The target was a stress-response A/B barrel domain-containing protein from Aeromicrobium.

Target sequence: MTQVVHTVLFELDPEQPDAVDAAVDALRALRSLPGVISMTVGPNVSPEGLAQGYTHALVAVFGSAADRDHYLTAPEHVAAVELLQPCLRHVAVVDVDVDVDVEA

Starting nanobody (VHH), numbered sequentially along the chain: EVQLLESGGGEVQPGGSLRLSCAASGFTLSDYTMHWYRQAPGKQREWVSTIVTAGTTVYAESVKGRFTISRDNAKNTLYLQMSSLRAEDTAVYYCARSVYYFPRETVWGQGTLVTVKP

Predicted structure:
Amino acid sequence: MTQVVHTVLFELDPEQPDAVDAAVDALRALRSLPGVISMTVGPNVSPEGLAQGYTHALVAVFGSAADRDHYLTAPEHVAAVELLQPCLRHVAVVDVDVDVDVEA
Amino acid sequence: EVQLLESGGGEVQPGGSLRLSCAASGFTLSDYTMHWYRQAPGKQREWVSTIVTAGTTVYAESVKGRFTISRDNAKNTLYLQMSSLRAEDTAVYYCARSVYYFPRETVWGQGTLVTVKP
Repeated sequence: MTQVVHTVLFELDPEQPDAVDAAVDALRALRSLPGVISMTVGPNVSPEGLAQGYTHALVAVFGSAADRDHYLTAPEHVAAVELLQPCLRHVAVVDVDVDVDVEA
Repeated sequence: EVQLLESGGGEVQPGGSLRLSCAASGFTLSDYTMHWYRQAPGKQREWVSTIVTAGTTVYAESVKGRFTISRDNAKNTLYLQMSSLRAEDTAVYYCARSVYYFPRETVWGQGTLVTVKP
């Protein structure tokens, strides 16, 4: 069975702290949407000096590509993306397929 | 041509109310994420409120419960109803239209001044 690991890096504008808080809250709320196995949203705490301006990340695991595709079109996801607009400077997205063995 | 024109600013006493308007032309307002920002003298422009295309509204903590963003799609106009105004609300208020992931393509109005007398 093939899960999808969906990784999003955000550069959020620190000069807009209320907008950042609203956007992060909206992203965290997406954890309860159907098909989301797990989701973490938080500030970048990497000590390596390789952040390249990215301030936050979202990492979600979906049970399938179909679950990920459905999530991307959900009204709650669309609204969260719109709430990023006041503070979003840059974004990068990487999705990785992961084969897992699970007992049915 | 895409334009935003704010109006409704003025002087008001603490505790007073004002309604700001933002007339949009050259595009359909309800197709875009719309925002209010404000800039006090000597400060950075700060986000105040957003209405998403589906109609959900979100507010900065400093204005929550006092300000209401709304739109009238038939008039192609965005509103900010402000109440319980405080001295710290004194600023030039701007409406803005965002383009997803392209902040350089944000369209700004010219602004309208709100002065809350100390």

Nothing here was measured; every structure and every effect on binding was predicted.

With T50L in the binder's CDR2 and S98I and V99L in its CDR3, the modelled complex seemed more loosely bound than with the starting design. Neither version settled into a reliable position on the target, so no contact could explain the cost of these larger, hydrophobic side chains. The start remained the parent, the design on which further swaps were made.

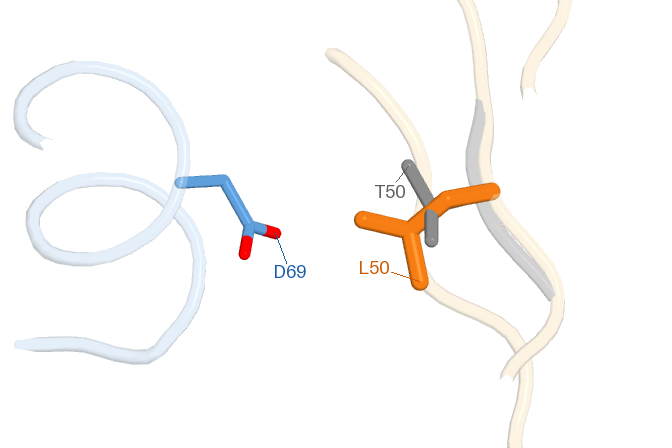
T50L near target Asp69, with the old binder laid onto the new pose, the old side chain in gray, the new one in orange and the target in blue. Only one of the repeated predictions is pictured each time, with dashes for its possible hydrogen bonds; the discussion ignores those that don't recur across predictions.

Once Y100P was in CDR3, predicted affinity was far higher. The binder now took a defined position, with its Pro100 just grazing Val81 and Gln85 on a target helix. So little contact suggested an indirect benefit: proline may have stiffened the loop in a useful shape, or removed a ring that was in the way. This candidate became the parent.

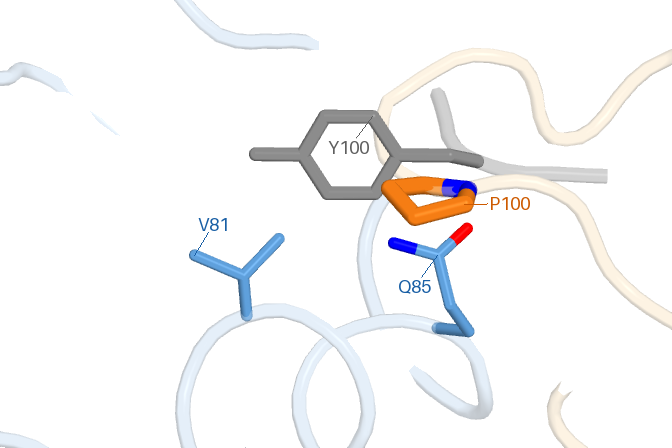
Y100P beside target Val81 and Gln85.

For F102D, also in CDR3, computed binding to the target was higher. Neither the phenylalanine nor the aspartate made lasting contact with the target, so the interface offered no direct explanation. A charged group may simply have suited this spot better than an oily ring. The swap was carried forward alongside Y100P.

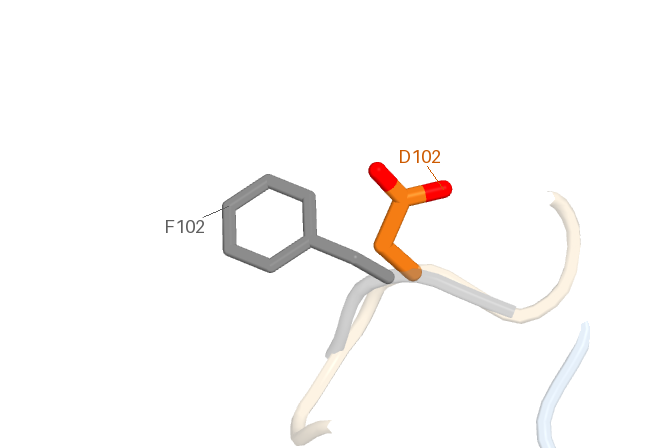
F102D, with no target residue near enough to be drawn.

In the S98Y variant, the predicted bond with the target was far weaker than in the parent. Binder Ser98 had packed against target Gln85 and hydrogen-bonded to it, whereas tyrosine kept only the packing. Binder Tyr37 gained a hydrogen bond to the backbone of target Pro86, and binder Pro100 settled against Gln85, but these apparently could not make up for replacing a small, well-placed polar group with a bulky ring.

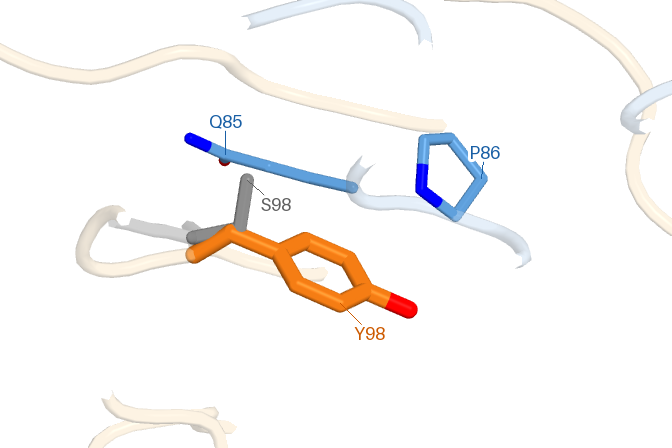
S98Y with target Gln85 and Pro86.

With T53H in CDR2, the modelled complex seemed more loosely bound. Like threonine, histidine lay against Glu82 of the target helix and hydrogen-bonded to it through both backbone and side chain. The unchanged contacts left the loss unexplained, and the parent kept Thr53.

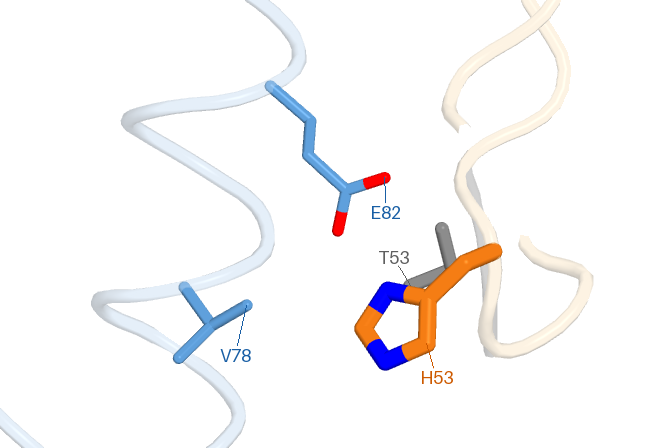
T53H near target Val78 and Glu82.

Once P100Q was in the sequence, expected affinity was lower. Glutamine rested against target Val81, where proline had only brushed it and Gln85. A poorer result despite closer packing supported the idea that the binder's Pro100 mattered for the shape of the loop.

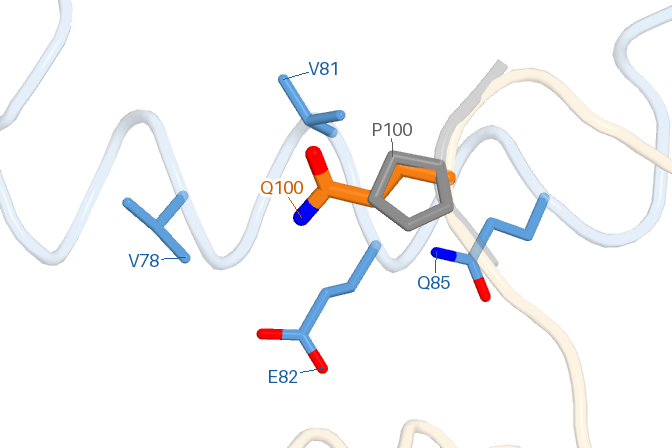
P100Q among target Val78, Val81, Glu82 and Gln85.

For T50S, predicted binding to the target was lower. Binder Thr50 had sat against target Leu83, while serine only skimmed Leu83 and Pro86. Serine retains the hydroxyl but lacks threonine's methyl group, so the likely cost was a small piece of hydrophobic packing.

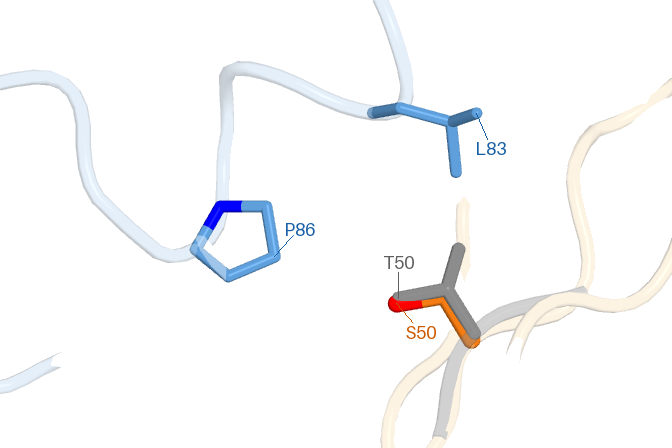
T50S next to target Leu83 and Pro86.

In the variant combining T33G, V52I and R104E, the computed bond with the target was about as strong as in the parent. In CDR1, Thr33 had packed against and hydrogen-bonded to target Glu82 and Gln85, whereas glycine hardly reached Glu82. In CDR2, Ile52 added target Ala79 to valine's contacts with Glu82 and Leu83. CDR3 position 104 had no persistent target contact in either form. Binder Ser98 lost its hydrogen bond to Gln85, while binder Tyr101 gained one through its backbone. Gains and losses may have cancelled, and the parent was retained.

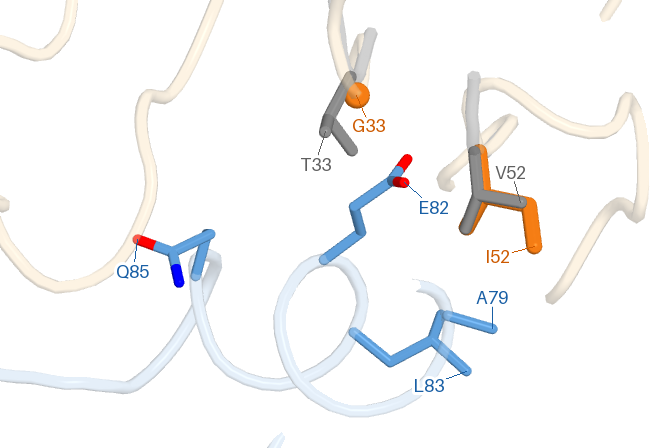
V52I and T33G with target Ala79, Glu82, Leu83 and Gln85.

With V52T, the modelled complex seemed about as tightly bound as before. Threonine, similar to valine in shape but more polar, stayed against target Glu82 and lost Leu83. A new hydrogen bond from binder Tyr37 to the backbone of target Pro86 may have compensated. The swap was not kept.

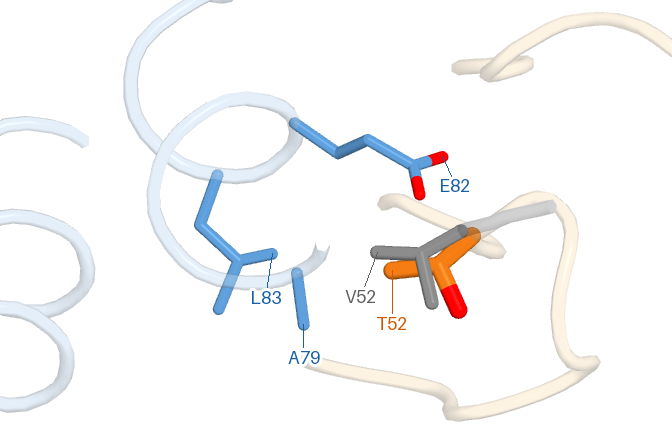
V52T beside target Ala79, Glu82 and Leu83.

Once S98A, V99I and Y101F were in CDR3, predicted affinity was far lower, and the binder could no longer be placed reliably. In the parent, Ser98 had hydrogen-bonded to target Gln85, Val99 had grazed that residue, and Tyr101 had lain against target Val81, Leu88 and Val91. These conservative-looking swaps removed two hydroxyls and added a little bulk, but their effects could not be separated.

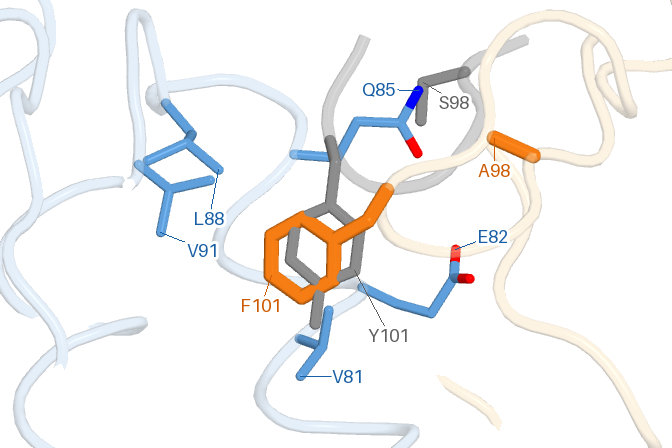
Y101F and S98A with target Val81, Glu82, Gln85, Leu88 and Val91.

For T53R, computed binding to the target was roughly steady. Arginine preserved the packing and backbone hydrogen bond with target Glu82, and replaced threonine's side-chain hydrogen bond with a salt bridge. The cost of desolvating and ordering a long charged side chain may have offset the attraction. The parent kept Thr53.

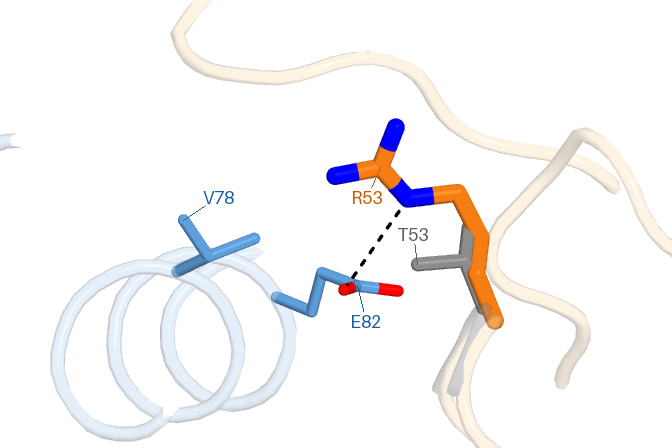
T53R near target Val78 and Glu82.

In the candidate carrying T50S, T53V and Y101H, the predicted bond with the target was far weaker than in the parent. No dependable arrangement of the complex emerged. T50S had already been unfavorable alone, valine lacked the hydroxyl that binder Thr53 offered target Glu82, and histidine was a more polar partner for target Val81, Leu88 and Val91. Any of these could have contributed.

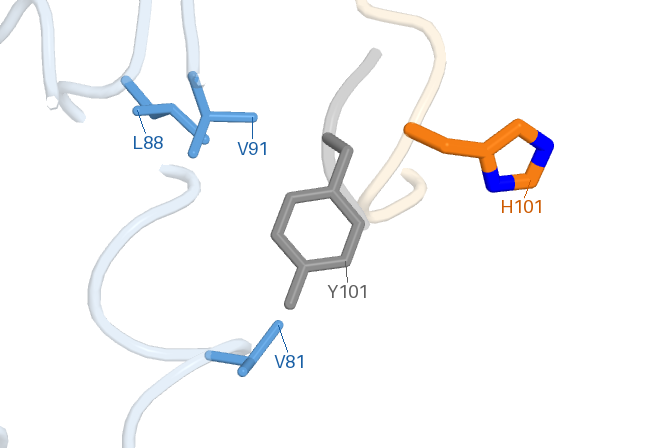
Y101H, laid onto the earlier design's pose, with target Val81, Leu88 and Val91.

With S98Y, P100E and Y101R, the modelled complex seemed far more loosely bound, and its geometry became uncertain. S98Y had been very costly by itself. This candidate also gave up the binder's rigid Pro100 and put two charged side chains where the parent had met the hydrophobic Val81 of the target, though the share of each swap was unknown.

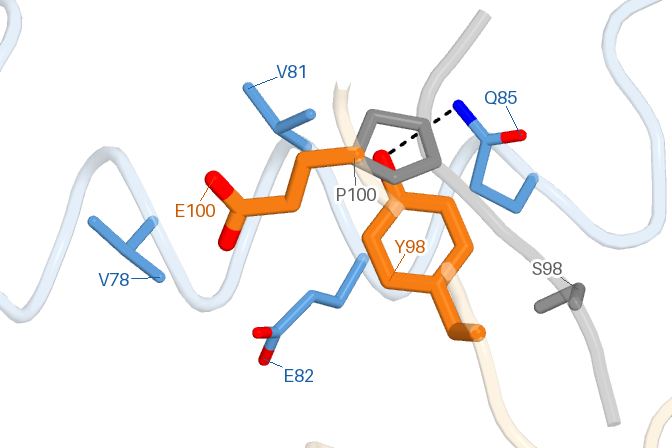
S98Y and P100E among target Val78, Val81, Glu82 and Gln85.

Once T33V, V52K and P100S were in the sequence, expected affinity was far lower, with no trustworthy placement of the binder. Valine could not reproduce the hydrogen bonds from binder Thr33 to target Glu82 and Gln85. Lysine brought charge to a position that had touched target Leu83, and serine probably loosened CDR3. None could be singled out as the cause.

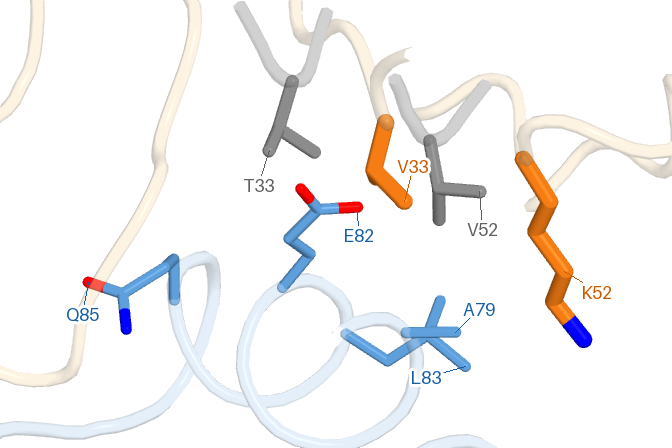
T33V and V52K with target Ala79, Glu82, Leu83 and Gln85.

For Y101S, predicted binding to the target was far lower. The binder's tyrosine had spanned target Val81 in the helix, Leu88 in the following loop and Val91 in a strand. Serine held no lasting contact at all, which pointed to coverage of this hydrophobic patch as a major support of the interface.

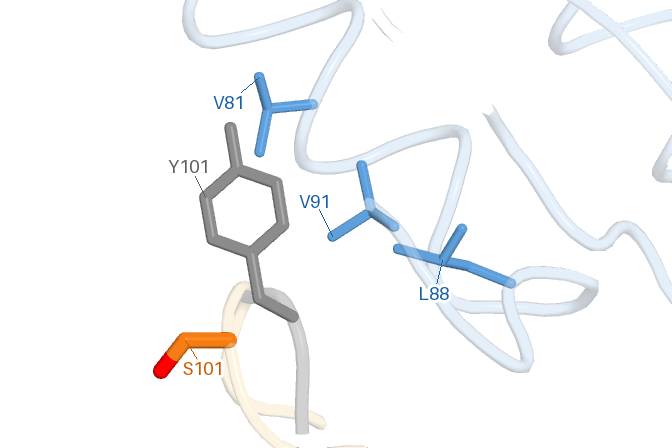
Y101S with target Val81, Leu88 and Val91.

In the Y101T variant, the computed bond with the target was far weaker than in the parent, and the binder had no well-defined position. Threonine carries one more methyl group than serine, but was presumably still much too short to replace the ring across target Val81, Leu88 and Val91.

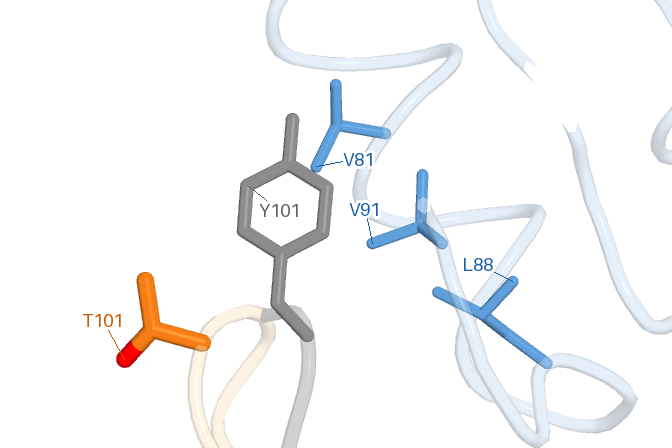
Y101T, laid onto the earlier design's pose, beside target Val81, Leu88 and Val91.

With V52T, V58Y and V99F, the modelled complex seemed far more loosely bound, and the new contacts could not be assigned. The parent's Val52 and Val58, both in CDR2, had pressed on target Leu83, and its Val99 had brushed target Gln85. Since V52T alone had been about neutral, crowding by one or both new rings was plausible, as was an effect of the combination.

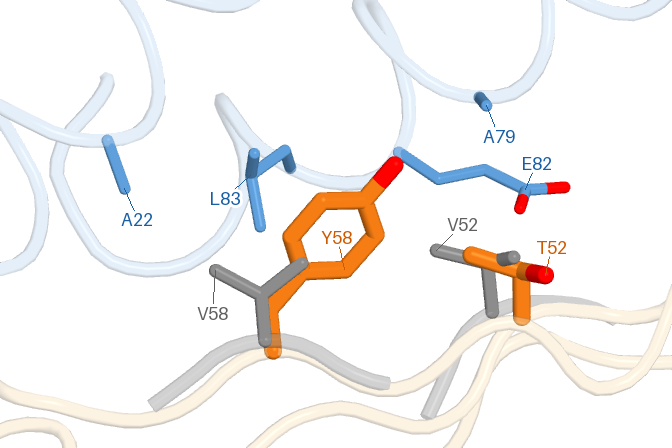
V52T and V58Y near target Ala22, Ala79, Glu82 and Leu83.

Once T33A, V52I and R104E were in the sequence, predicted affinity was higher. Binder Ala33 gave up threonine's hydrogen bonds but still rested against target Glu82, and binder Ile52 reached target Ala79 as well as Glu82 and Leu83. The binder's Glu104 made no stable target contact, and its Trp47 lost its packing with target Ala22. This candidate differed from the earlier T33G combination only at position 33, so alanine's methyl group appeared useful, perhaps for packing or for steadying the backbone. The gain over the parent could not be divided among the three swaps, and all were carried into the new parent.

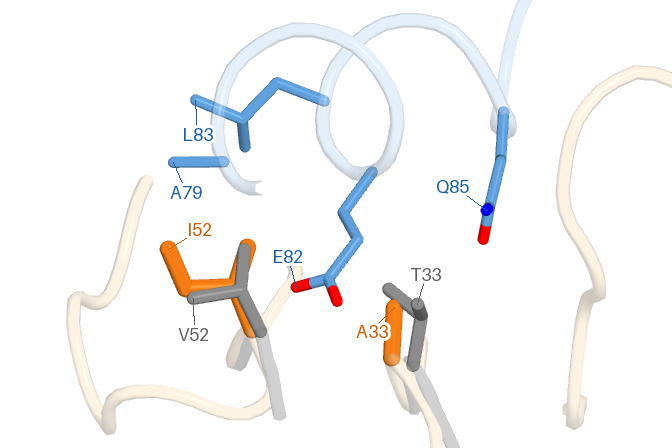
V52I and T33A with target Ala79, Glu82, Leu83 and Gln85.

For Y101R, computed binding to the target was lower than in this new parent. Arginine touched target Val81 and Val91, just as the parent's tyrosine did. Its long side chain could evidently reach the patch, but a flexible, charged group probably suited the two valines less well than a flat ring. The swap was dropped.

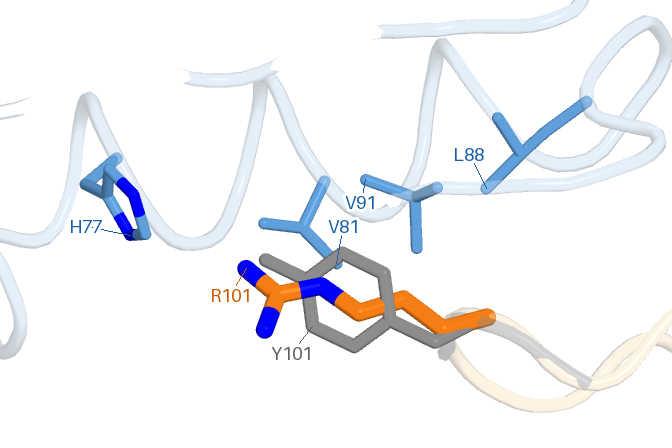
Y101R among target His77, Val81, Leu88 and Val91.

The best design overall carried T33A, V52I, Y100P, F102D and R104E. It was predicted to bind far better than the start, with a confidently modelled interface.

Final sequence: EVQLLESGGGEVQPGGSLRLSCAASGFTLSDYAMHWYRQAPGKQREWVSTIITAGTTVYAESVKGRFTISRDNAKNTLYLQMSSLRAEDTAVYYCARSVPYDPEETVWGQGTLVTVKP

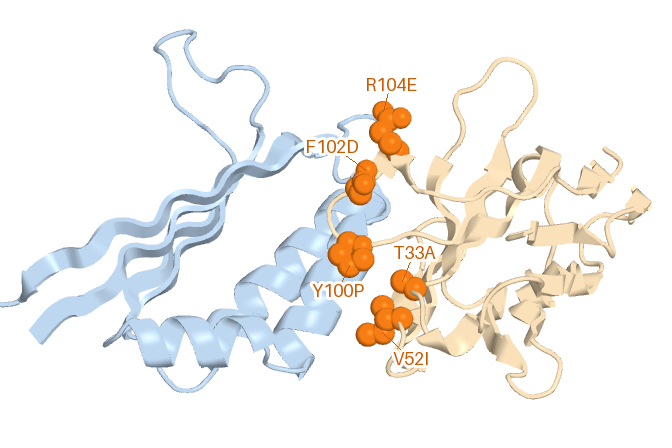
The whole final complex, with the target in pale blue, the binder in pale orange and the side chains that differ from the start as orange spheres.

The predictions favored a binder that covered the target helix from Ala79 to Gln85 and the loop and strand beyond it. In CDR3, they preferred a small hydrogen-bonding Ser98 at target Gln85, a rigid Pro100 by target Val81, and a large aromatic Tyr101 across target Val81 and Val91. Aspartate was preferred to phenylalanine at binder position 102, despite making no steady contact. In the other loops, the favored arrangement set Ala33 and the hydrogen-bonding Thr53 against target Glu82, with the aliphatic Ile52 and Val58 against target Leu83 and threonine retained at position 50.

Several binder positions that were never varied also carried the modelled interface. His35 and Tyr37 met target Pro86, and Pro103 met target Arg89. The framework's Arg45, Trp47, Ala60 and Glu61 together engaged target Gln16, Asp18 and Ala19, with Trp47 also on Pro86.

The predictions argued most strongly against a short side chain at binder position 101 or a bulky ring at 98. They also disfavored arginine at 101, glutamine or tyrosine at 100, histidine at 53 and serine at 50. An added contact or salt bridge did not by itself raise predicted affinity, and the better designs combined hydrophobic coverage with what appeared to be a well-shaped CDR3.